Biochemist: The target is an EVE domain-containing protein from a Dehalococcoidia bacterium: MPRNYWMMITNLENFRVTRDLGFTVQGLNAHLQRKAQRIEPGDRILYYIGGKRYFAATATATSRYAEDPAPVWKKEGNNSPWAFKVNIQSQYILDENEFIDACQLAPRLEYVRKWAPEDWYIAFAQSKLHLLPKKDFMLIEEEIRKIRANGNGTKRRPKSHGAHRRRTGQPSG

The starting nanobody, numbered sequentially along its chain, is: EVQLVESGGGVVQPGGSLRLSCVASRISVKDFASAWYRQTPGNQRDWLATILRSGSTKYADSVKGRFTVSRDNAKNTVYLQMNSLRPEDTALYYCRDAAGQYWGQGTLVTVSS

Structure prediction before any mutation:
């Protein structure tokens, strides 16, 4: 069955809410209803932290959308009610000091190939929820997986530590 | 099978207090966010409170300051402490996980003079 690969733009505060919920559910604003209707179980989701320009996590949708107006996520803008939710299961969740600078990966992505380098951030943030090419999703997820695999190894040295991971050269933009 | 069982409901006078319990089996309450809802006849369910995995809590304005959600991981139980109860708090109270995958059957709270 074909599946879609989505980018979800969030802010850091609401990413923390989703993580603190257990990464089992993601709220969607009412204005995203048309796109929420297109999400099917098995679709993949890449989390992008807007403003900060980080790739943070991957998940899989485990349900279609449903109405649930519980206001657990913080408002974005003046009147952006959280009208819908989709159930999810995380694949990889980076710690905040492990988030990948999206501009470091941008030269490798088909998605932004036609953009000038100073404009790559615009392509990433074009809408709160939008489709990605499968190849780009898989490339980004593999870089996330590499960081998580290194973080799950032996605890012989400090792990909160982007400096150490940068010294290993993974992932590189 | 995964079960959530609410208890602690009953009849209480206005101004009184009750503590509701939600005991989980076959899942651990430390691993997911839990929420309390209530429903009156003929109305939609109202969200009341959520406790996140970190222990952070969020409340509806109608109950803030009067209700407290908490969790005891050793007893695999989520609680709703309800103080300063009012007749309009009369409802069937439910617990659920935040994703809505598991619901309890509800426990009835009646506040009457």
């Amino acid at each position: 069955m074909p599946r879609n690969y989505w980018m979800m733009i969030t802010n850091l505060e609401n990413f923390r809410v989703t993580r603190d919920l257990g990464f089992t559910v993601q709220g969607l604003n009412a204005h995203l209803q048309r796109k929420a209707q297109r999400i099917e179980p098995g679709d993949r989701i890449l989390y992008y932290i807007g403003g900060k320009r980080y790739f943070a996590a991957t998940a899989t949708a485990t349900s279609r959308y449903a109405e649930d107006p519980a206001p657990v996520w913080k408002k974005e803008g003046n009147n952006s009610p959280w009208a819908f939710k989709v159930n999810i299961q995380s694949q990889y969740i980076l710690d905040e000091n492990e988030f990948i600078d999206a501009c470091q990966l941008a030269p490798r992505l088909e998605y932004v190939r036609k953009w000038a380098p100073e404009d790559w951030y615009i392509a990433f943030a074009q809408s709160k929820l939008h489709l990605l090419p499968k190849k780009d999703f898989m490339l980004i997820e593999e870089e996330i997986r590499k960081i998580r695999a290194n973080g799950n190894g032996t605890k012989r040295r400090p792990k909160s530590h982007g400096a150490h991971r940068r010294r290993t050269g993974q992932p590189s933009g | 099978e995964v079960q959530l069982v609410e208890s602690g409901g009953g009849v209480v006078q206005p101004g009184g207090s009750l503590r509701l319990s939600c005991v989980a089996s076959r899942i651990s309450v430390k691993d997911f966010a839990s929420a309390w809802y209530r429903q009156t006849p003929g109305n939609q369910r109202d969200w009341l409170a959520t406790i996140l995995r970190s222990g952070s809590t969020k409340y509806a304005d109608s109950v803030k300051g009067r209700f407290t959600v908490s969790r005891d991981n050793a007893k695999n139980t989520v609680y709703l402490q309800m103080n300063s109860l009012r007749p309009e708090d009369t409802a069937l109270y439910y617990c659920r996980d935040a994703a809505g995958q598991y619901w309890g059957q509800g426990t009835l709270v009646t506040v009457s003079s």

Structural biologist: Every structure and binding effect here comes from computational prediction, not measurement.

Biochemist: The first variant is F32T/R53Y/K58S/R96E. In the binder, F32 in CDR1 grazes the target's L21. R53 in CDR2 hydrogen-bonds to the target's R19 and D20 backbone and packs against D20, L21 and G22. K58, also in CDR2, rests on the target's V72 near K74, and R96 in CDR3 forms a salt bridge with the target's D68. In the model, does this tighten or loosen the complex?

Structural biologist: It loosens the modelled complex, leaving no reliable pose. Glutamate at 96 could repel the target's D68, but any of the replacements might contribute.

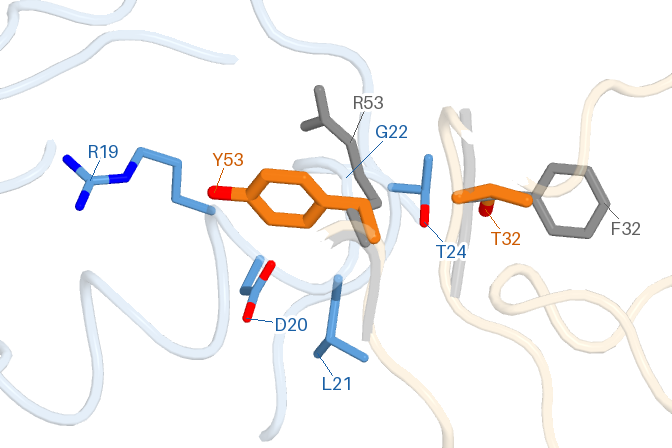
R53Y and F32T are overlaid on the baseline pose near target residues R19 to G22 and T24, with old side chains gray, new ones orange and target residues blue. Dashes in these pictures mark polar contacts in a single prediction; the discussion ignores those that don't recur across predictions.

Biochemist: Next is F32L/L52F/A99D/Q101N. The binder's L52, in CDR2, packs against the target's D20 and L21. In CDR3, A99 sits on the target's T24 and hydrogen-bonds through its backbone to K85 and N87, while Q101 brushes N87. Could this give a tighter hold?

Structural biologist: No, a looser hold is predicted, with no dependable placement. Aspartate at 99 may be costly to bury, though its effect can't be separated from the rest.

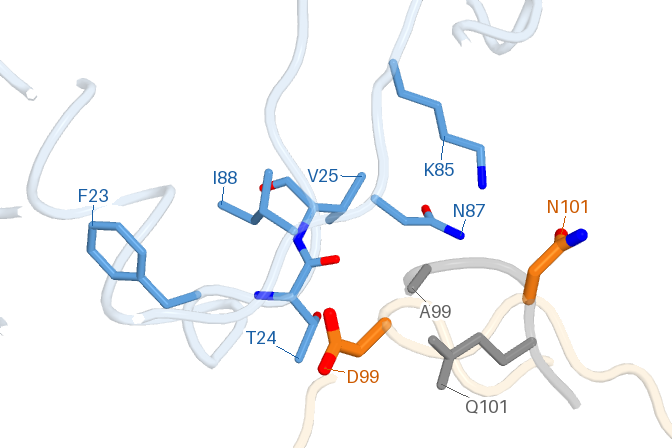
A99D and Q101N are overlaid on the baseline pose near the target's T24, K85 and N87.

Biochemist: R96H/A98P changes two CDR3 residues: the arginine paired with the target's D68, and an alanine lightly touching the target's L21, V25 and K85. Does it improve binding?

Structural biologist: No, predicted binding is worse, and the pose is uncertain. Histidine is shorter and mostly uncharged, so it probably can't maintain the salt bridge. Proline may also constrain the loop.

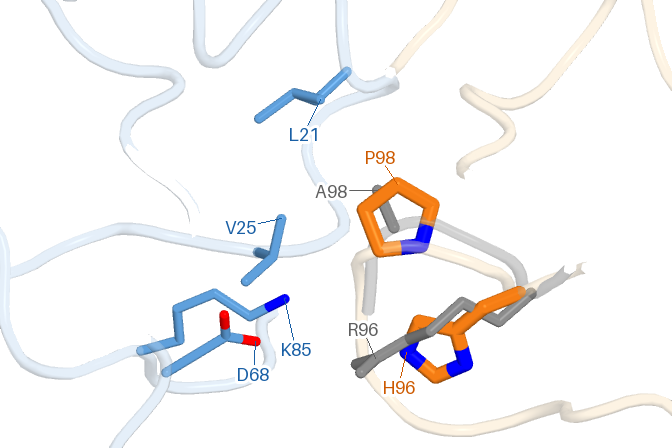
A98P and R96H are shown with the target's L21, V25, D68 and K85.

Biochemist: L52P/R96G replaces the leucine lying against the target's D20 and L21, along with that same arginine. Is the modelled complex tighter or looser?

Structural biologist: Looser, without a trustworthy pose. Glycine has no side chain to reach the target's D68, and proline could distort CDR2. Either might be responsible.

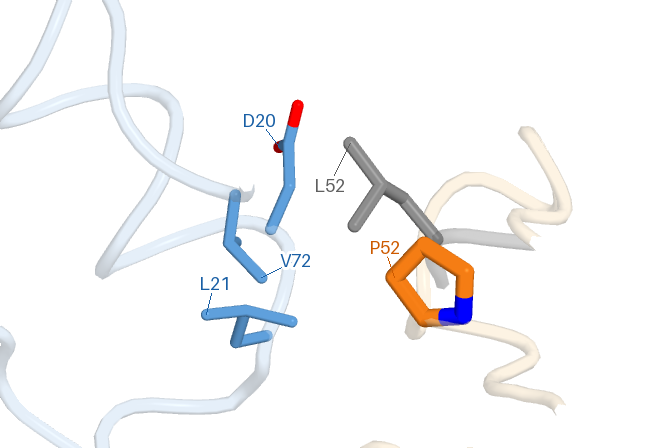
L52P is shown with the target's D20, L21 and V72.

Biochemist: What about A99P alone? That alanine packs on the target's T24, with backbone bonds to K85 and N87. Could proline strengthen the hold?

Structural biologist: No, the predicted hold is weaker, and the binder finds no convincing position. Proline restricts the backbone, but the contacts don't explain why it fares poorly in this sequence.

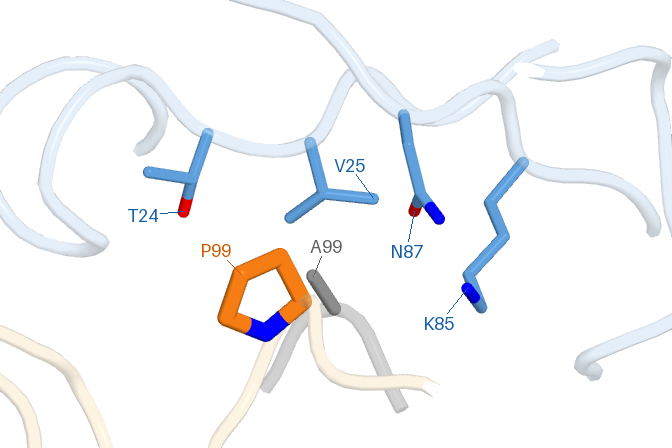
A99P is shown with the target's T24, V25, K85 and N87.

Biochemist: A98L/G100M enlarges two small CDR3 residues. A98 skims the target's L21, V25 and K85, and G100 just reaches K85. Does binding improve?

Structural biologist: No, it is predicted to worsen, with no settled pose. The extra bulk may crowd the loop against the target, or the loop may need glycine's flexibility.

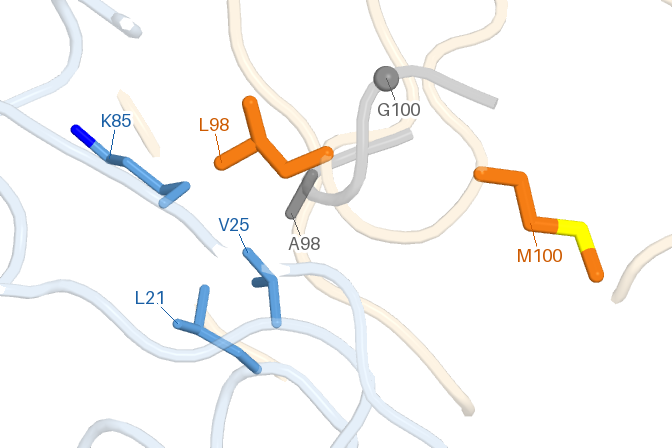
A98L and G100M are shown with the target's L21, V25 and K85.

Biochemist: Now F32Y/R53Q/S54L/K58R. The position we haven't discussed is the binder's S54, in CDR2, which hydrogen-bonds to the target's D20 through both backbone and side chain. Does this combination tighten or loosen the complex?

Structural biologist: It loosens the computed complex, and no clear arrangement emerges. Leucine lacks the hydroxyl that serine offers to the target's D20, which is one possible cause among these replacements.

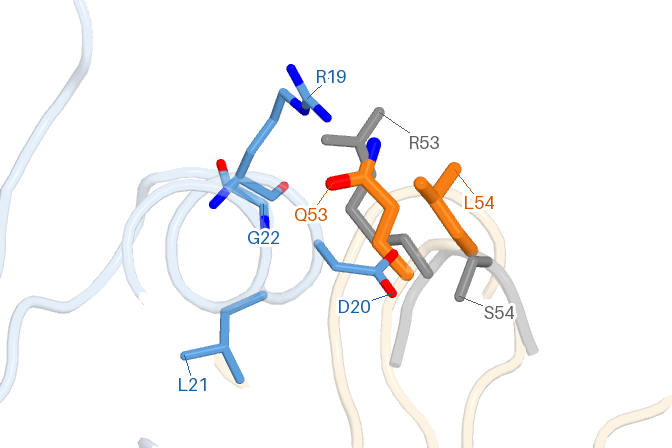
R53Q and S54L are overlaid on the baseline pose beside target residues R19 to G22.

Biochemist: K58Y replaces a lysine that packs on the target's V72 and lies near the like charge of its K74. Could tyrosine give a firmer grip?

Structural biologist: No, the predicted grip is looser and the placement unreliable. Removing a possible repulsion apparently isn't enough. A slender, flexible chain may fit this target loop better than a ring.

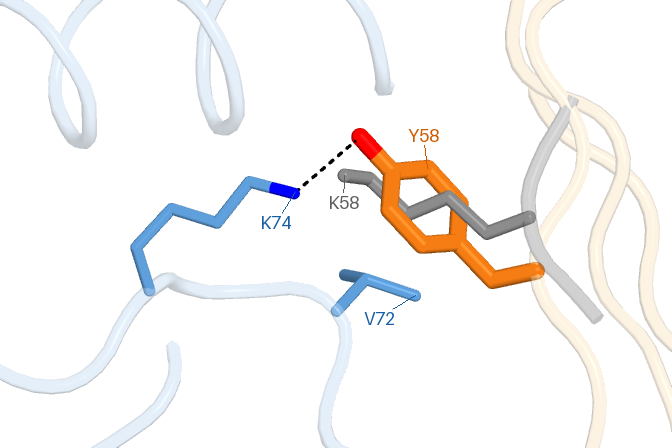
K58Y is shown with the target's V72 and K74.

Biochemist: F32L/L52K/R53K/A99S changes three residues that touch the target's L21, plus the alanine on its T24. Does it improve binding?

Structural biologist: No, the model predicts worse binding and no credible pose. Lysine at 52 would put a charge against the target's hydrophobic L21, which may be unfavorable, but it isn't tested alone.

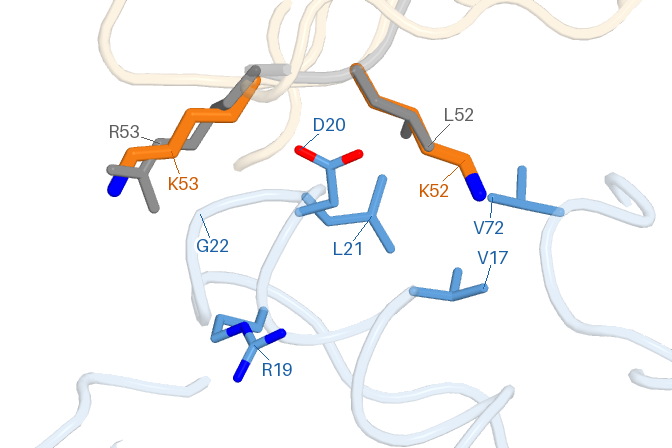
R53K and L52K are overlaid on the baseline pose near the target's V17, R19 to G22 and V72.

Biochemist: F32Y by itself adds a hydroxyl to the CDR1 ring that grazes the target's L21. Tighter or looser?

Structural biologist: Looser in the prediction, with the binder's position unresolved. So slight a contact doesn't explain that result.

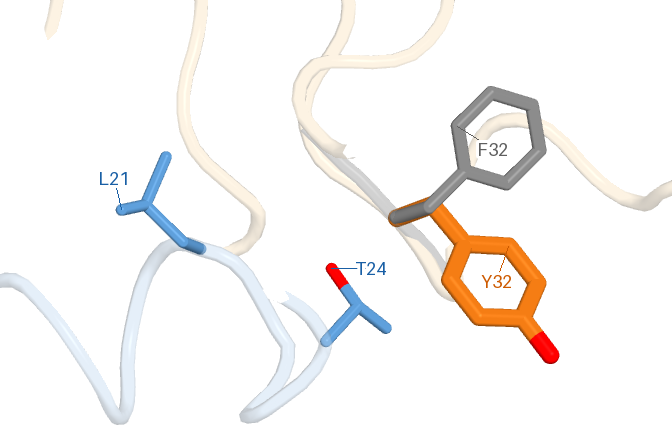
F32Y is overlaid on the baseline pose near the target's L21 and T24.

Biochemist: F32H puts a smaller, more polar ring at that same glancing contact. Could it hold the target more tightly?

Structural biologist: No, the expected hold is looser, again without a dependable pose. Perhaps the position prefers a nonpolar side chain to support the binder's own loop, though that is only an inference.

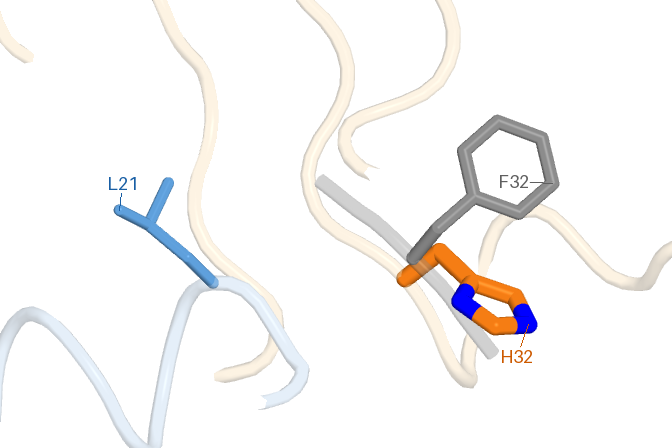
F32H is shown beside the target's L21.

Biochemist: L52K/S56L is confined to CDR2, where L52 packs on the target's D20 and L21, and S56 only brushes D20. Is binding improved?

Structural biologist: No, computed binding is worse, with no reliable placement. Lysine may again sit poorly against the target's L21, and leucine offers the acidic D20 no polar partner. The starting sequence is still the baseline.

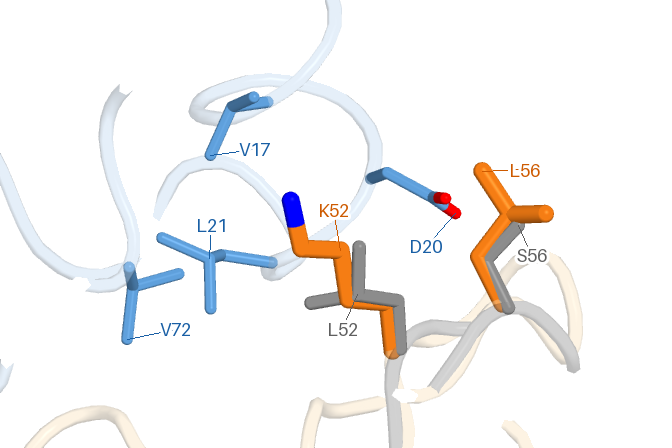
L52K and S56L are overlaid on the baseline pose near the target's V17, D20, L21 and V72.

Biochemist: R53L replaces the arginine that bonds to the target's R19 and D20 backbone and lies across D20, L21 and G22. Does it tighten or loosen the complex?

Structural biologist: It tightens the modelled complex greatly and becomes the baseline. The bond to the target's R19 disappears, but leucine keeps the packing and the backbone-to-backbone bond with D20, and its backbone gains another hydrogen bond to D20. A compact nonpolar side chain probably lets CDR2 settle better against the end of this target helix.

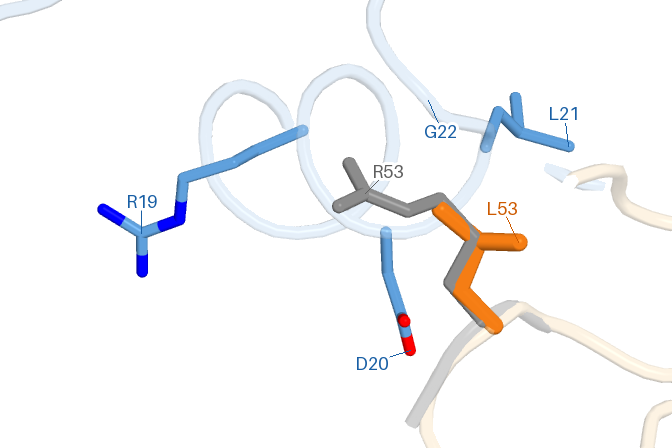
R53L is shown with target residues R19 to G22.

Biochemist: On that baseline comes S28A/L52F. The binder's S28, in CDR1, has no consistent target contact, and L52 packs against the target's D20 and L21. Could this give a tighter hold?

Structural biologist: Yes, a tighter hold is predicted, and both replacements carry forward. A28 still makes no steady contact, while F52 packs on the same target residues as leucine did. The binder's K58 also gains a hydrogen bond to the target's P71 backbone. The broader ring may fill the space better, although L52F isn't isolated and earlier appeared in a variant that lost ground.

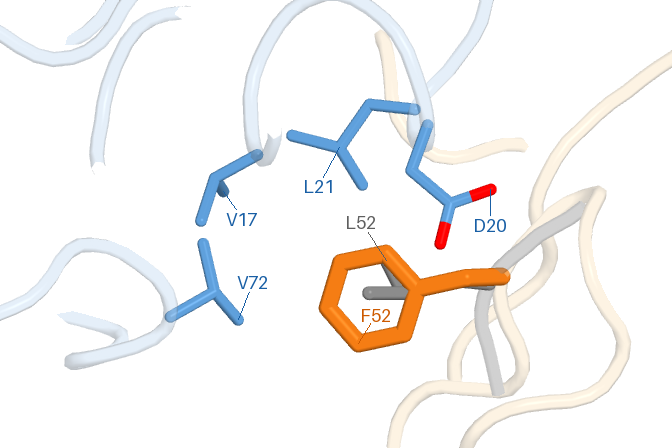
L52F is shown with the target's V17, D20, L21 and V72.

Biochemist: Next is F32I/S56R/A99P/Q101R. In this baseline, F32 has no steady target contact, S56 brushes the target's D20, and Q101 brushes its N87. A99 packs on the target's T24 and bonds through its backbone to N87. Does binding improve?

Structural biologist: Yes, predicted binding improves, and this is the new baseline. R56 forms a salt bridge with the target's D20. P99 keeps the alanine's contacts, adding packing on the target's N87 and a backbone bond to K85. I32 stays clear of the target, and R101 only skims N87. The charge pair and closer CDR3 packing are plausible reasons, but neither is isolated. Since A99P alone hurt the starting sequence, its effect seems to depend on the surrounding residues.

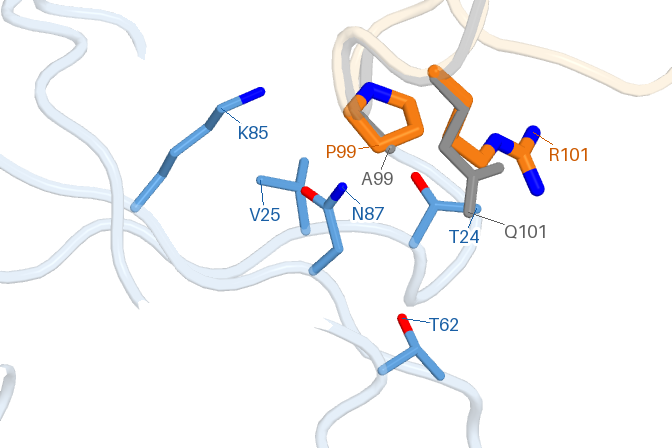
A99P and Q101R are shown with the target's T24, V25, K85 and N87.

Biochemist: L53F replaces the leucine that packs on the target's D20, L21 and G22 and anchors its backbone to D20. Is the modelled complex tighter or looser?

Structural biologist: Much looser. F53 keeps only the backbone-to-backbone bond with the target's D20, losing the other hydrogen bond and the packing. Hydrophobicity alone seems insufficient here, and the rigid ring probably has the wrong shape.

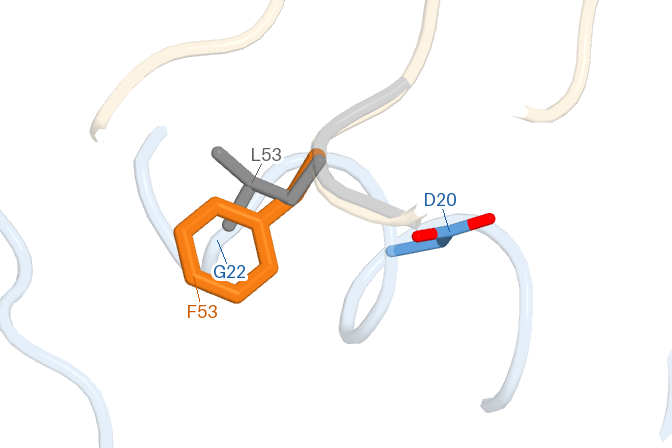
L53F is shown near the target's D20 and G22, with the previous binder overlaid on the new pose.

Biochemist: Consider F52Y/L53P/K58I/A98Y. The binder's F52 and L53 both pack on the target's D20 and L21. K58 now rests on the target's V72 and bonds to the P71 and V72 backbone, while A98 lightly touches the target's L21, T24 and V25. Could the hold get tighter?

Structural biologist: No, a far looser hold is predicted, with no trustworthy pose. Proline at 53 has no backbone NH to donate, isoleucine can't make lysine's side-chain hydrogen bonds, and the tyrosines may crowd the interface. Their shares are unknown.

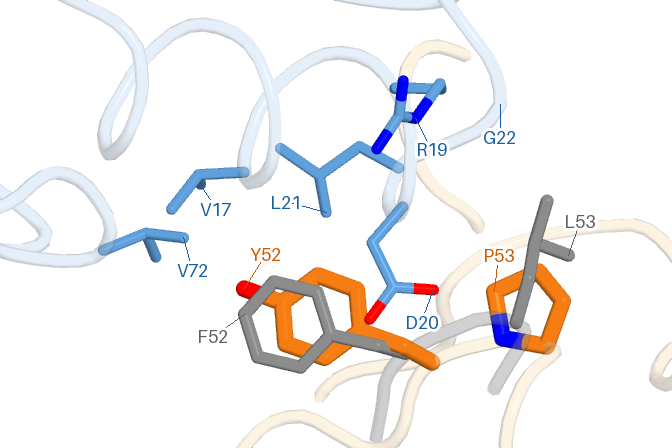
F52Y and L53P are overlaid on the baseline pose near the target's V17, R19 to G22 and V72.

Biochemist: S54V/R56M replaces two partners of the target's D20, the hydrogen-bonding serine and the salt-bridging arginine. Does it improve binding?

Structural biologist: No, predicted binding is much worse. V54 and M56 hardly reach the target's D20, and the binder's L53 loses its packing and a hydrogen bond there too. F52 gains packing on the target's V17, and R96 is no longer near the like-charged K85, but these don't compensate. The likely cause is that nonpolar side chains can't satisfy the aspartate's charged group.

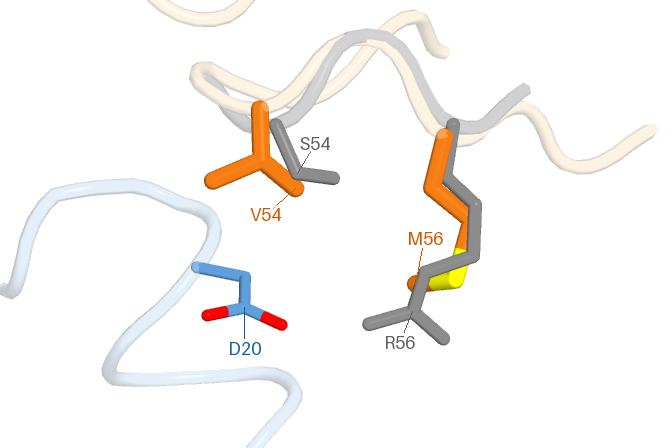
S54V and R56M are shown beside the target's D20.

Biochemist: Which design is best overall?

Structural biologist: The one carrying S28A/F32I/L52F/R53L/S56R/A99P/Q101R. It has a confidently modelled interface and is predicted to bind far better than the start.

Its sequence is: EVQLVESGGGVVQPGGSLRLSCVASRIAVKDIASAWYRQTPGNQRDWLATIFLSGRTKYADSVKGRFTVSRDNAKNTVYLQMNSLRPEDTALYYCRDAPGRYWGQGTLVTVSS

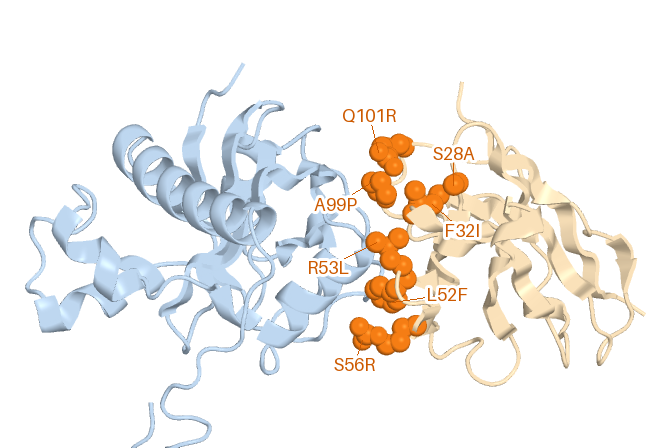
The whole final complex is shown with the target pale blue, the binder pale orange and side chains that differ from the start as orange spheres.

Biochemist: So what does this target want from a binder?

Structural biologist: The predictions favor surrounding the target's D20 with polar partners: the binder's backbone at 53 and 54, serine at 54 and arginine at 56. The target's neighboring L21 takes nonpolar packing from the binder's A33, F52 and L53. Leucine at 53 has the clearest support, since that single replacement brings a large predicted gain.

The target's loop from D68 to V72 is the other main anchor. Its D68 pairs with the binder's R96 and framework Y37. Framework W47 covers the target's A70, P71 and V72, and the binder's K58 bonds to that loop's backbone. In CDR3, small residues remain at 98 and 100, while proline at 99 fits against the target's T24 and N87 in the improved background.

The predictions argue against phenylalanine at binder position 53, nonpolar residues at 54 and 56 together, and, in the starting sequence, tyrosine at 58 or polar rings at 32. Losing R96, putting lysine at 52 and adding bulk at 98 also look unfavorable, though each appears only alongside other replacements.